# Shaping an antibody against a TfoX N-terminal domain

A tryptophan stood out on one strand of the target, on a surface rich in methionines and arginines. The target was a TfoX N-terminal domain-containing protein from Micrococcales, and the binder was an antibody Fv.

Target sequence: MTEPDPAELFEDVVEALTAQGARSGRMMGRPMLSIGGRMLACLDDGVLGVRLGAGSAEHTAALALPDSALFSPGRSRRQFRDWVALAPTAGEHWVPYAEAALRRLTA

Starting antibody: VH: QVQLLESGAVLARPGTSVKISCKASGFDITDYQMHWVKQRPGQGLEWIGGNLLEFEIKMYDPKFQGRVTITADTSTSTVFMELSSLRSEDTAVYYCARGYGSFPFYWGQGTLVTVSS VL: DIQMTQSPSSLSASVGDRVTITCKASQDIYNQVSWYQQKPEKAPKSLIYYGDDLYDGVPSRFSGSGSGTDYTLTISSLQPEDFATYYCLQAQSAPQTFGGGTKVEIK

Computed backbone of the complex, before any changes:
Amino acid sequence: MTEPDPAELFEDVVEALTAQGARSGRMMGRPMLSIGGRMLACLDDGVLGVRLGAGSAEHTAALALPDSALFSPGRSRRQFRDWVALAPTAGEHWVPYAEAALRRLTA
Amino acid sequence: QVQLLESGAVLARPGTSVKISCKASGFDITDYQMHWVKQRPGQGLEWIGGNLLEFEIKMYDPKFQGRVTITADTSTSTVFMELSSLRSEDTAVYYCARGYGSFPFYWGQGTLVTVSS
Amino acid sequence: DIQMTQSPSSLSASVGDRVTITCKASQDIYNQVSWYQQKPEKAPKSLIYYGDDLYDGVPSRFSGSGSGTDYTLTISSLQPEDFATYYCLQAQSAPQTFGGGTKVEIK
């Protein structure tokens, strides 16, 4: 095993966040989590996109993780400022940052 | 107040194209999935496709692939659906809807497209 | 594609009756199902999402249940305003697919 399985990592995120009122579903074929109908996290091509909000401390901290970047799903070159992509090599951070996104949307 | 206002009814010839608008108010169209749904007279509901503008992602039911294009203009909060190469079976009401999670949830009033020779 | 088989296609009922409408998916859909009410020449109205979550403002006489492939909408005591056509929708995979509809008519 050279790298954590993104699907297994995402299952941990789903379990933790649905216990807190989030709902799992799909956004145009991609596994996603939402709260109150708003998307907070999305699994795309093996990375976890989390909606942390540009300018937040969590956004800054998440971008400092190895192999992280602004989330750029699909075939677009565009990066989405409020969203951070977390790599599977940072899998221990997936749940904490998804929980931060949840708190941000429910505050 | 969430509101979706669709463009007016269209009478079209076979082989032409139609472009329907769906103007949103009360929310940011980049935050939600937007859906398009077809209903032929006296028939059931049929999902056509949708988009998530935040990520520039679009999906279409394969039976509409190649004839349907979904676009948006965020400066006017408007989503568009264009259907090309019109046929008589395209006569239908076309609904736009804003999502709640994955599900179509808030609905426009519908746009009647009539295709006749 | 996931097929949704909705039954019955129509039914006649009296005010106060208990009405049950079912949808059967061609594969497991993990409660990724919603229910809609539609009256003639009107847009659909959303009733239930995630299998059993009732939208705010929908009367409590509406309920959803089910798991796996089998899902049910129940109206516990039919009211005059409930005569309409009802649809299920699966959102587990794209393309999303509706059931064929159930027309509820006055007896």
């Amino acid at each position: 095993m050279t790298e954590p399985d993104p699907a297994e990592l995402f299952e941990d995120v789903v379990e933790a966040l649905t216990a807190q009122g989030a709902r799992s579903g799909r956004m145009m074929g991609r596994p996603m989590l939402s709260i109150g109908g708003r998307m907070l996290a999305c699994l795309d091509d093996g990375v976890l996109g989390v909606r942390l909000g540009a300018g937040s401390a969590e956004h800054t901290a998440a971008l400092a993780l190895p192999d992280s970047a602004l989330f750029s799903p699909g075939r677009s070159r565009r990066q989405f400022r409020d969203w951070v992509a977390l790599a599977p090599t940072a899998g221990e951070h997936w749940v904490p940052y998804a929980e931060a996104a949840l708190r941000r949307l429910t505050a | 107040q969430v509101q979706l206002l669709e463009s007016g009814a269209v009478l079209a010839r076979p082989g032409t194209s139609v472009k329907i608008s769906c103007k949103a108010s009360g929310f940011d169209i980049t935050d939600y999935q937007m859906h398009w749904v077809k209903q032929r007279p006296g028939q059931g509901l049929e999902w056509i496709g949708g988009n998530l503008l935040e990520f520039e992602i679009k999906m279409y039911d394969p039976k509409f692939q190649g004839r349907v294009t979904i676009t948006a203009d965020t400066s006017t909060s408007t989503v568009f659906m264009e259907l090309s190469s019109l046929r008589s079976e395209d006569t239908a009401v076309y609904y736009c809807a804003r999502g709640y999670g994955s599900f179509p949830f808030y609905w426009g009033q519908g746009t009647l497209v009539t295709v006749s020779s | 594609d996931i097929q949704m088989t909705q039954s019955p296609s129509s039914l006649s009922a009296s005010v106060g009756d208990r009405v049950t409408i079912t949808c059967k998916a061609s594969q497991d859909i993990y409660n990724q199902v919603s229910w809609y009410q539609q009256k003639p020449e009107k847009a659909p109205k959303s009733l239930i999402y995630y299998g059993d979550d009732l939208y705010d403002g929908v009367p409590s006489r509406f309920s959803g249940s089910g798991s796996g492939t089998d899902y049910t909408l129940t109206i516990s005591s039919l009211q005059p305003e409930d005569f309409a056509t009802y649809y299920c929708l699966q959102a587990q995979s794209a393309p999303q697919t509706f059931g064929g509809g159930t027309k509820v008519e006055i007896k």

Every structure and outcome here was predicted computationally, and none was tested by experiment. Residues are numbered sequentially along each chain, without an antibody numbering scheme. Each variant was made from the best design so far, called the parent, and compared with it.

## 1. Light p.Gln32Phe

Introducing light p.Gln32Phe into CDR-L1 decreased predicted affinity. Neither the starting antibody nor this variant could be placed reliably on the target, so contacts could not explain the loss. The mutation was dropped.

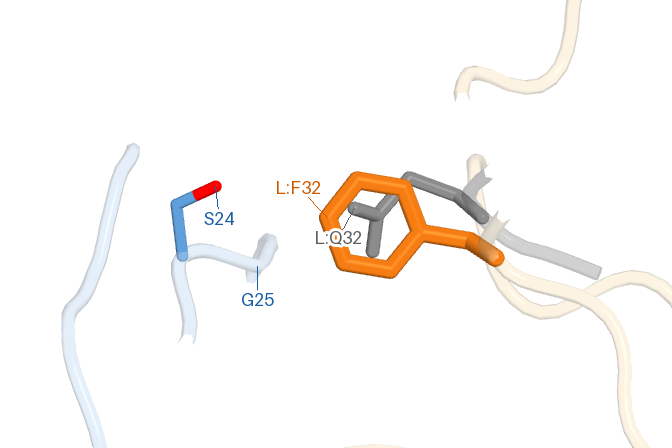
Light p.Gln32Phe, with the old side chain in gray, the new one in orange, and target Ser24 and Gly25 in blue. Dashes in these pictures mark polar contacts in a single prediction; a bond that most other predictions lack is treated as absent in the text.

## 2. Heavy p.Tyr100Lys

The prediction placed heavy p.Tyr100Lys below the parent. An aromatic ring in CDR-H3 became a flexible, positive side chain, but the binding position remained uncertain, leaving the cause unknown. Tyrosine stayed.

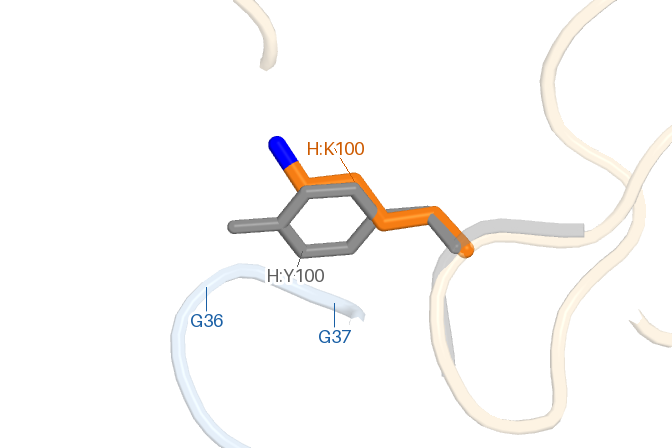
Heavy p.Tyr100Lys with target Gly36 and Gly37.

## 3. Heavy p.Asn51Tyr

When heavy p.Asn51Tyr was made, modelled binding stayed about the same. The larger CDR-H2 side chain produced no dependable pose, and the starting antibody remained the parent.

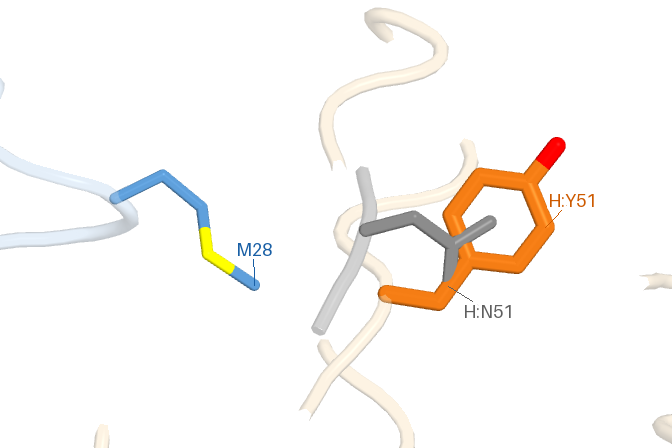
Heavy p.Asn51Tyr with target Met28.

## 4. Heavy p.Gly101His

Introducing heavy p.Gly101His into CDR-H3 increased predicted affinity. A credible pose emerged, in which the histidine lay against target Arg23, Ser34 and Gly37 and hydrogen-bonded to Ser34. Glycine has no side chain, so a ring able both to pack and to bond plausibly anchored the loop. This variant became the parent.

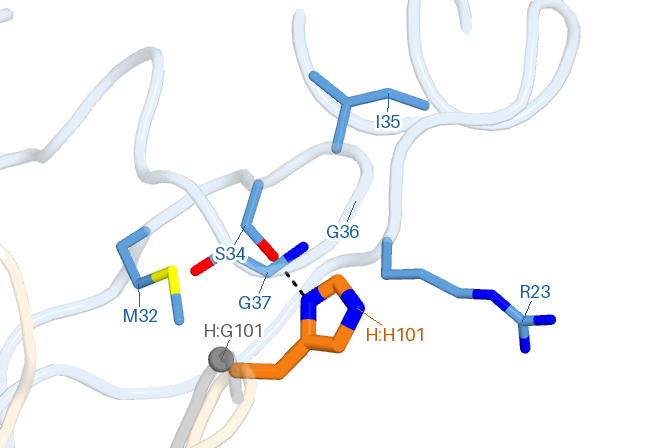
Heavy p.Gly101His with target Arg23, Met32 and Ser34 through Gly37.

## 5. Heavy p.Tyr32Thr

Computation put heavy p.Tyr32Thr roughly level with the parent. The CDR-H1 tyrosine had rested on target Arg38, whereas threonine made no lasting contact, suggesting that this packing contributed little. The parent was retained.

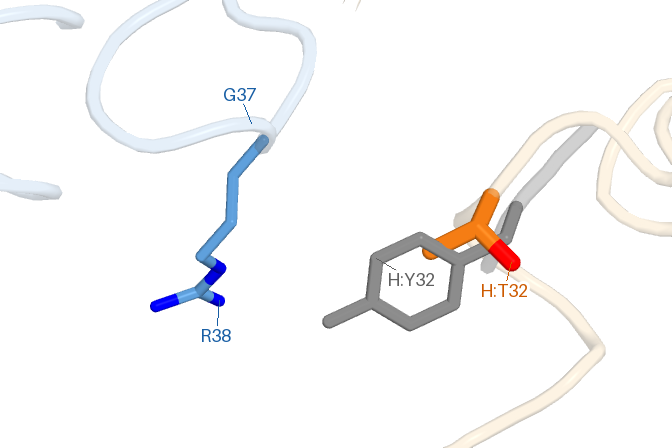
Heavy p.Tyr32Thr with target Gly37 and Arg38.

## 6. Light p.Tyr50Phe

With light p.Tyr50Phe in CDR-L2, expected binding hardly moved. Both rings lay against target Arg23, so the tyrosine hydroxyl appeared dispensable. The mutation was not carried forward.

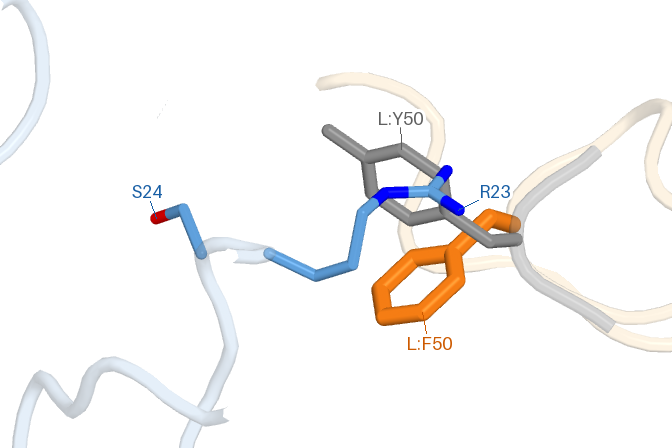
Light p.Tyr50Phe with target Arg23 and Ser24.

## 7. Heavy p.Glu56Gly

Introducing heavy p.Glu56Gly greatly decreased predicted affinity. The CDR-H2 glutamate had leaned against target Arg78 and formed a salt bridge with it; with glycine, the pose became uncertain. Losing the acidic side chain, loosening the backbone, or both could have been responsible. Glutamate stayed.

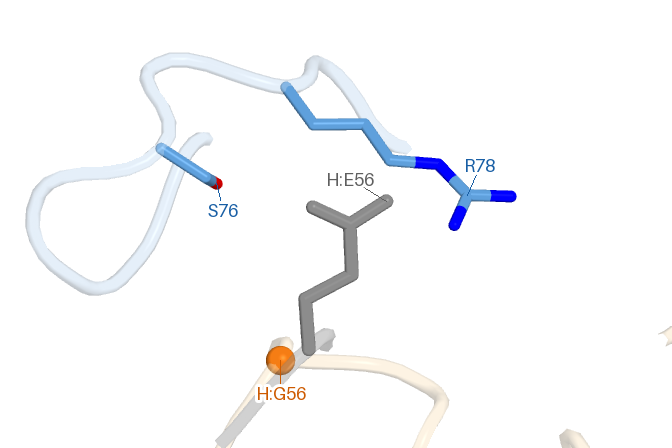
Heavy p.Glu56Gly with target Ser76 and Arg78.

## 8. Heavy p.Glu54Asp

The prediction ranked heavy p.Glu54Asp below the parent. This CDR-H2 glutamate had touched and hydrogen-bonded to target Trp83, while the variant had no reliable pose. Aspartate keeps the charge but is one carbon shorter, so reach probably mattered. The mutation was discarded.

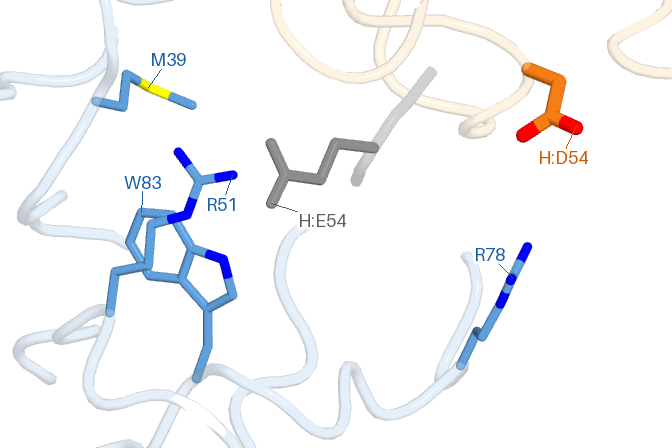
Heavy p.Glu54Asp laid onto the parent's pose, with target Met39, Arg51, Arg78 and Trp83.

## 9. Light p.Gln32Tyr

When light p.Gln32Tyr was made, modelled binding fell steeply. Glutamine had hydrogen-bonded to the backbone of target Ser24, and the variant could not be placed with confidence. Together with the earlier phenylalanine result, this suggested that a slender amide suited the position better than an aromatic ring. Glutamine was kept.

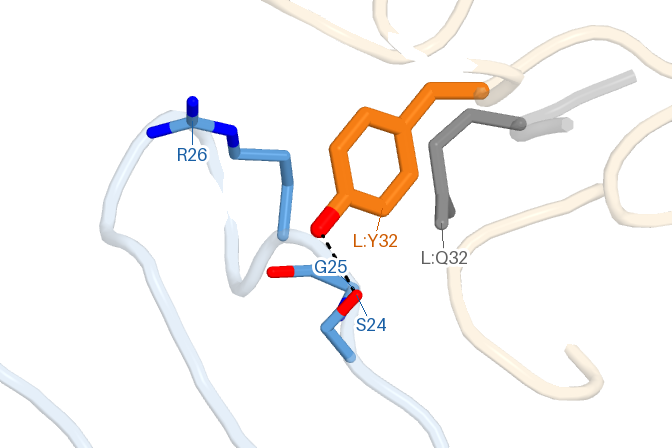
Light p.Gln32Tyr with target Ser24, Gly25 and Arg26.

## 10. Heavy p.Ser102Leu

Introducing heavy p.Ser102Leu into CDR-H3 sharply decreased predicted affinity. Serine had hydrogen-bonded to the backbone of target Arg26; with leucine, no trustworthy pose remained. A purely hydrocarbon side chain may have been a poor partner for the strand's polar backbone. The parent was unchanged.

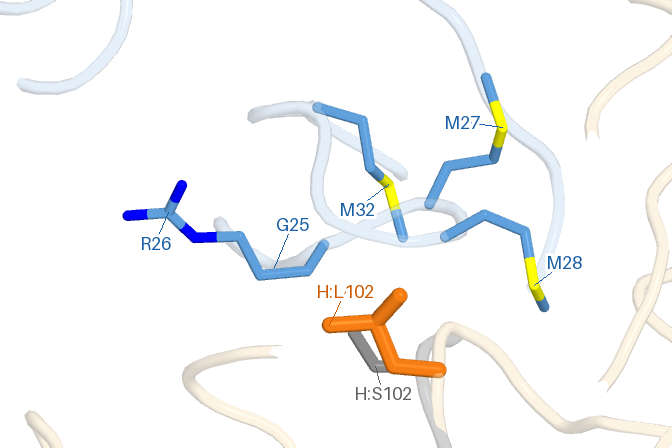
Heavy p.Ser102Leu laid onto the parent's pose, with target Gly25 through Met28 and Met32.

## 11. Heavy p.Asn51Val

Computation placed heavy p.Asn51Val far below the parent. Asparagine had only grazed target Met28, so contacts did not explain why the pose became uncertain. Tyrosine had made little difference here, though in an antibody that already lacked a clear pose. Asparagine stayed.

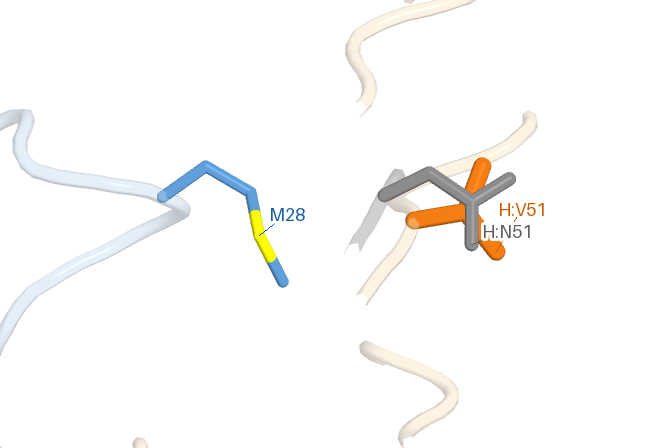
Heavy p.Asn51Val with target Met28.

## 12. Heavy p.Glu54Met

With heavy p.Glu54Met, expected binding rose greatly. Glutamate had engaged target Trp83; methionine gave up that hydrogen bond but nestled against target Phe71, Pro73, Phe80 and Trp83. A long, flexible, nonpolar side chain probably suited this largely aromatic patch better than either acid.

The antibody also shifted. Heavy Leu52 gained target Met28, and heavy Phe55 moved from target Met27 to Arg30 and Met32. Heavy Gln33 lost its contact with target Met27 and its bond to the Arg26 backbone. This variant became the parent.

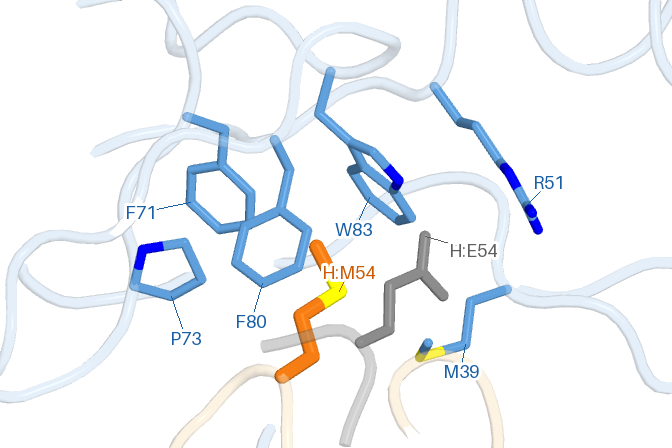
Heavy p.Glu54Met with target Met39, Arg51, Phe71, Pro73, Phe80 and Trp83.

## 13. Heavy p.Leu52Ala

Introducing heavy p.Leu52Ala into CDR-H2 greatly decreased predicted affinity. Leucine had spanned target Met27, Met28 and Met39, whereas alanine reached only Met27. The pose moved, and although heavy Gln33 gained contacts along target Arg26 through Met28, heavy Met54 lost target Phe71, Pro73 and Phe80. Leucine's bulk seemed both to cover the methionines and to help seat the loop, and it was retained.

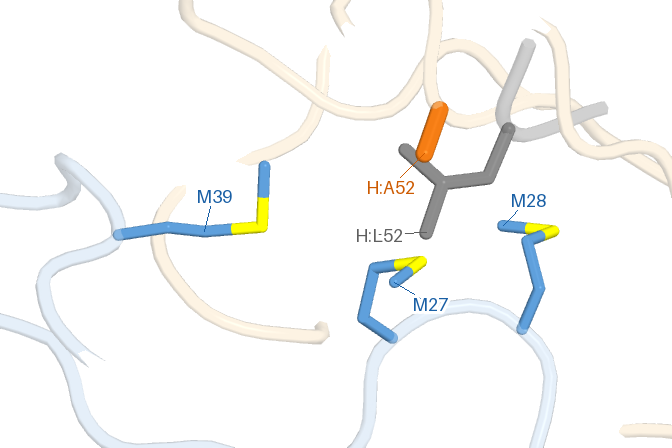
Heavy p.Leu52Ala with target Met27, Met28 and Met39.

## 14. Heavy p.His101Thr

The prediction put heavy p.His101Thr far below the parent. Histidine had lain against target Gly25, Met27, Met32 and Ser34, with a hydrogen bond to Ser34 and a backbone-to-backbone bond with Gly37. Threonine touched only target Met32 and Gly37 and made neither bond. Heavy Leu52, Met54 and Phe55 also lost packing, suggesting that the ring supported the wider interface. Histidine stayed.

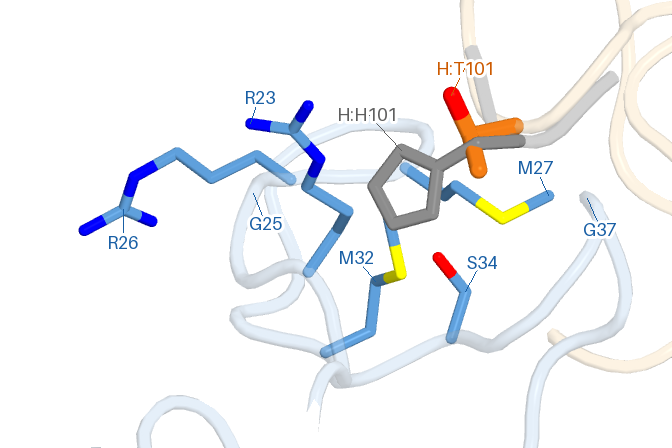
Heavy p.His101Thr with target residues including Gly25, Met27, Met32, Ser34 and Gly37.

## 15. Light p.Tyr50Arg

When light p.Tyr50Arg was made, modelled binding dropped sharply. Packing against target Arg23 gave way to a hydrogen bond with the Ser24 backbone. Heavy Gln33 and Ser102 gained bonds to the target backbone, but heavy Leu52, Phe55 and Tyr100 lost packing. Since phenylalanine had been tolerated, target Arg23 probably preferred a neighboring ring to another positive charge. The mutation was dropped.

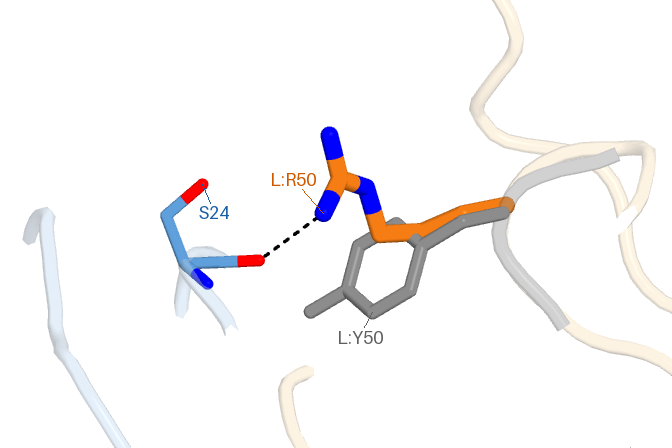
Light p.Tyr50Arg with target Ser24, the parent laid onto the variant's pose.

## 16. Heavy p.Ser102Tyr

Introducing heavy p.Ser102Tyr increased predicted affinity. In this parent, serine only brushed target Arg26 and Met27. Tyrosine stretched along target Arg23 through Met27 and against Met32, with hydrogen bonds modelled to the backbones of Arg23, Gly25, Met32 and Ser34 and to the Ser34 side chain. Unlike leucine, it combined a flat ring with a hydroxyl, which probably suited these strands.

Heavy Gln33 gained target Met27 and a bond to the Met28 backbone. Heavy His101 gained target Arg23 but lost Met27 and the backbone-to-backbone bond with Gly37. The mutation was kept.

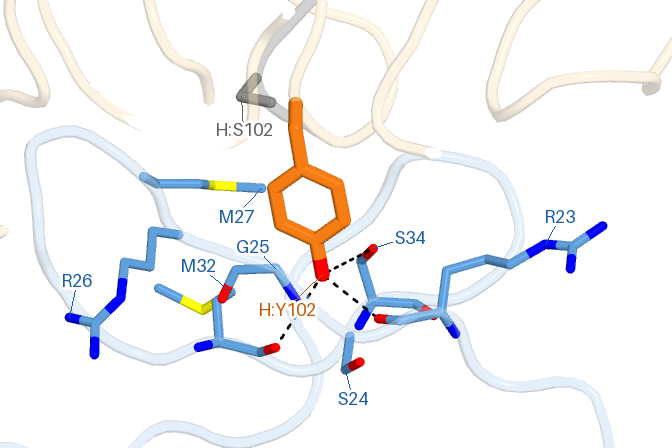
Heavy p.Ser102Tyr with target Arg23 through Met27, Met32 and Ser34.

## The resulting antibody

The best design combined heavy p.Gly101His, p.Glu54Met and p.Ser102Tyr. It was predicted to bind far better than the starting antibody, with a confidently modelled interface.

Final sequence: VH: QVQLLESGAVLARPGTSVKISCKASGFDITDYQMHWVKQRPGQGLEWIGGNLLMFEIKMYDPKFQGRVTITADTSTSTVFMELSSLRSEDTAVYYCARGYHYFPFYWGQGTLVTVSS VL: DIQMTQSPSSLSASVGDRVTITCKASQDIYNQVSWYQQKPEKAPKSLIYYGDDLYDGVPSRFSGSGSGTDYTLTISSLQPEDFATYYCLQAQSAPQTFGGGTKVEIK

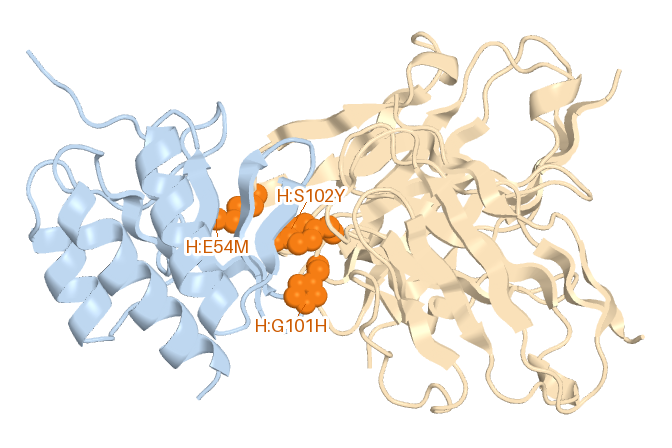
The whole final complex, with the target in pale blue, the antibody in pale orange and side chains that differ from the start as orange spheres.

## What this target wanted from a binder

The predictions favored a hydrophobic CDR-H2. Heavy position 54 did best with a long nonpolar side chain against target Phe71, Pro73, Phe80 and Trp83, and heavy position 52 with leucine's bulk over target Met27, Met28 and Met39. Heavy Phe55, Ile57 and Met59 extended this packing, though they were never varied. Heavy Glu56 supplied a polar edge, finally bonding to target Arg75 and Ser76 in place of its earlier salt bridge with Arg78.

In CDR-H3, the predictions favored rings that could also hydrogen-bond: histidine at heavy 101 and tyrosine at heavy 102, both engaging target Ser34. On the light chain, they favored glutamine at 32 for the target Ser24 backbone and an aromatic ring at 50 against target Arg23. Salt bridges joined heavy Asp31 to target Arg51 and light Asp53 to target Arg23, but their contribution was untested.

The predictions disfavored acids at heavy 54, trimming heavy 52, 56 or 101, valine at heavy 51, lysine at heavy 100, leucine at heavy 102, aromatic rings at light 32 and arginine at light 50. Overall, they favored nonpolar reach where the target offered rings and methionines, and hydrogen-bonding partners where it offered backbone.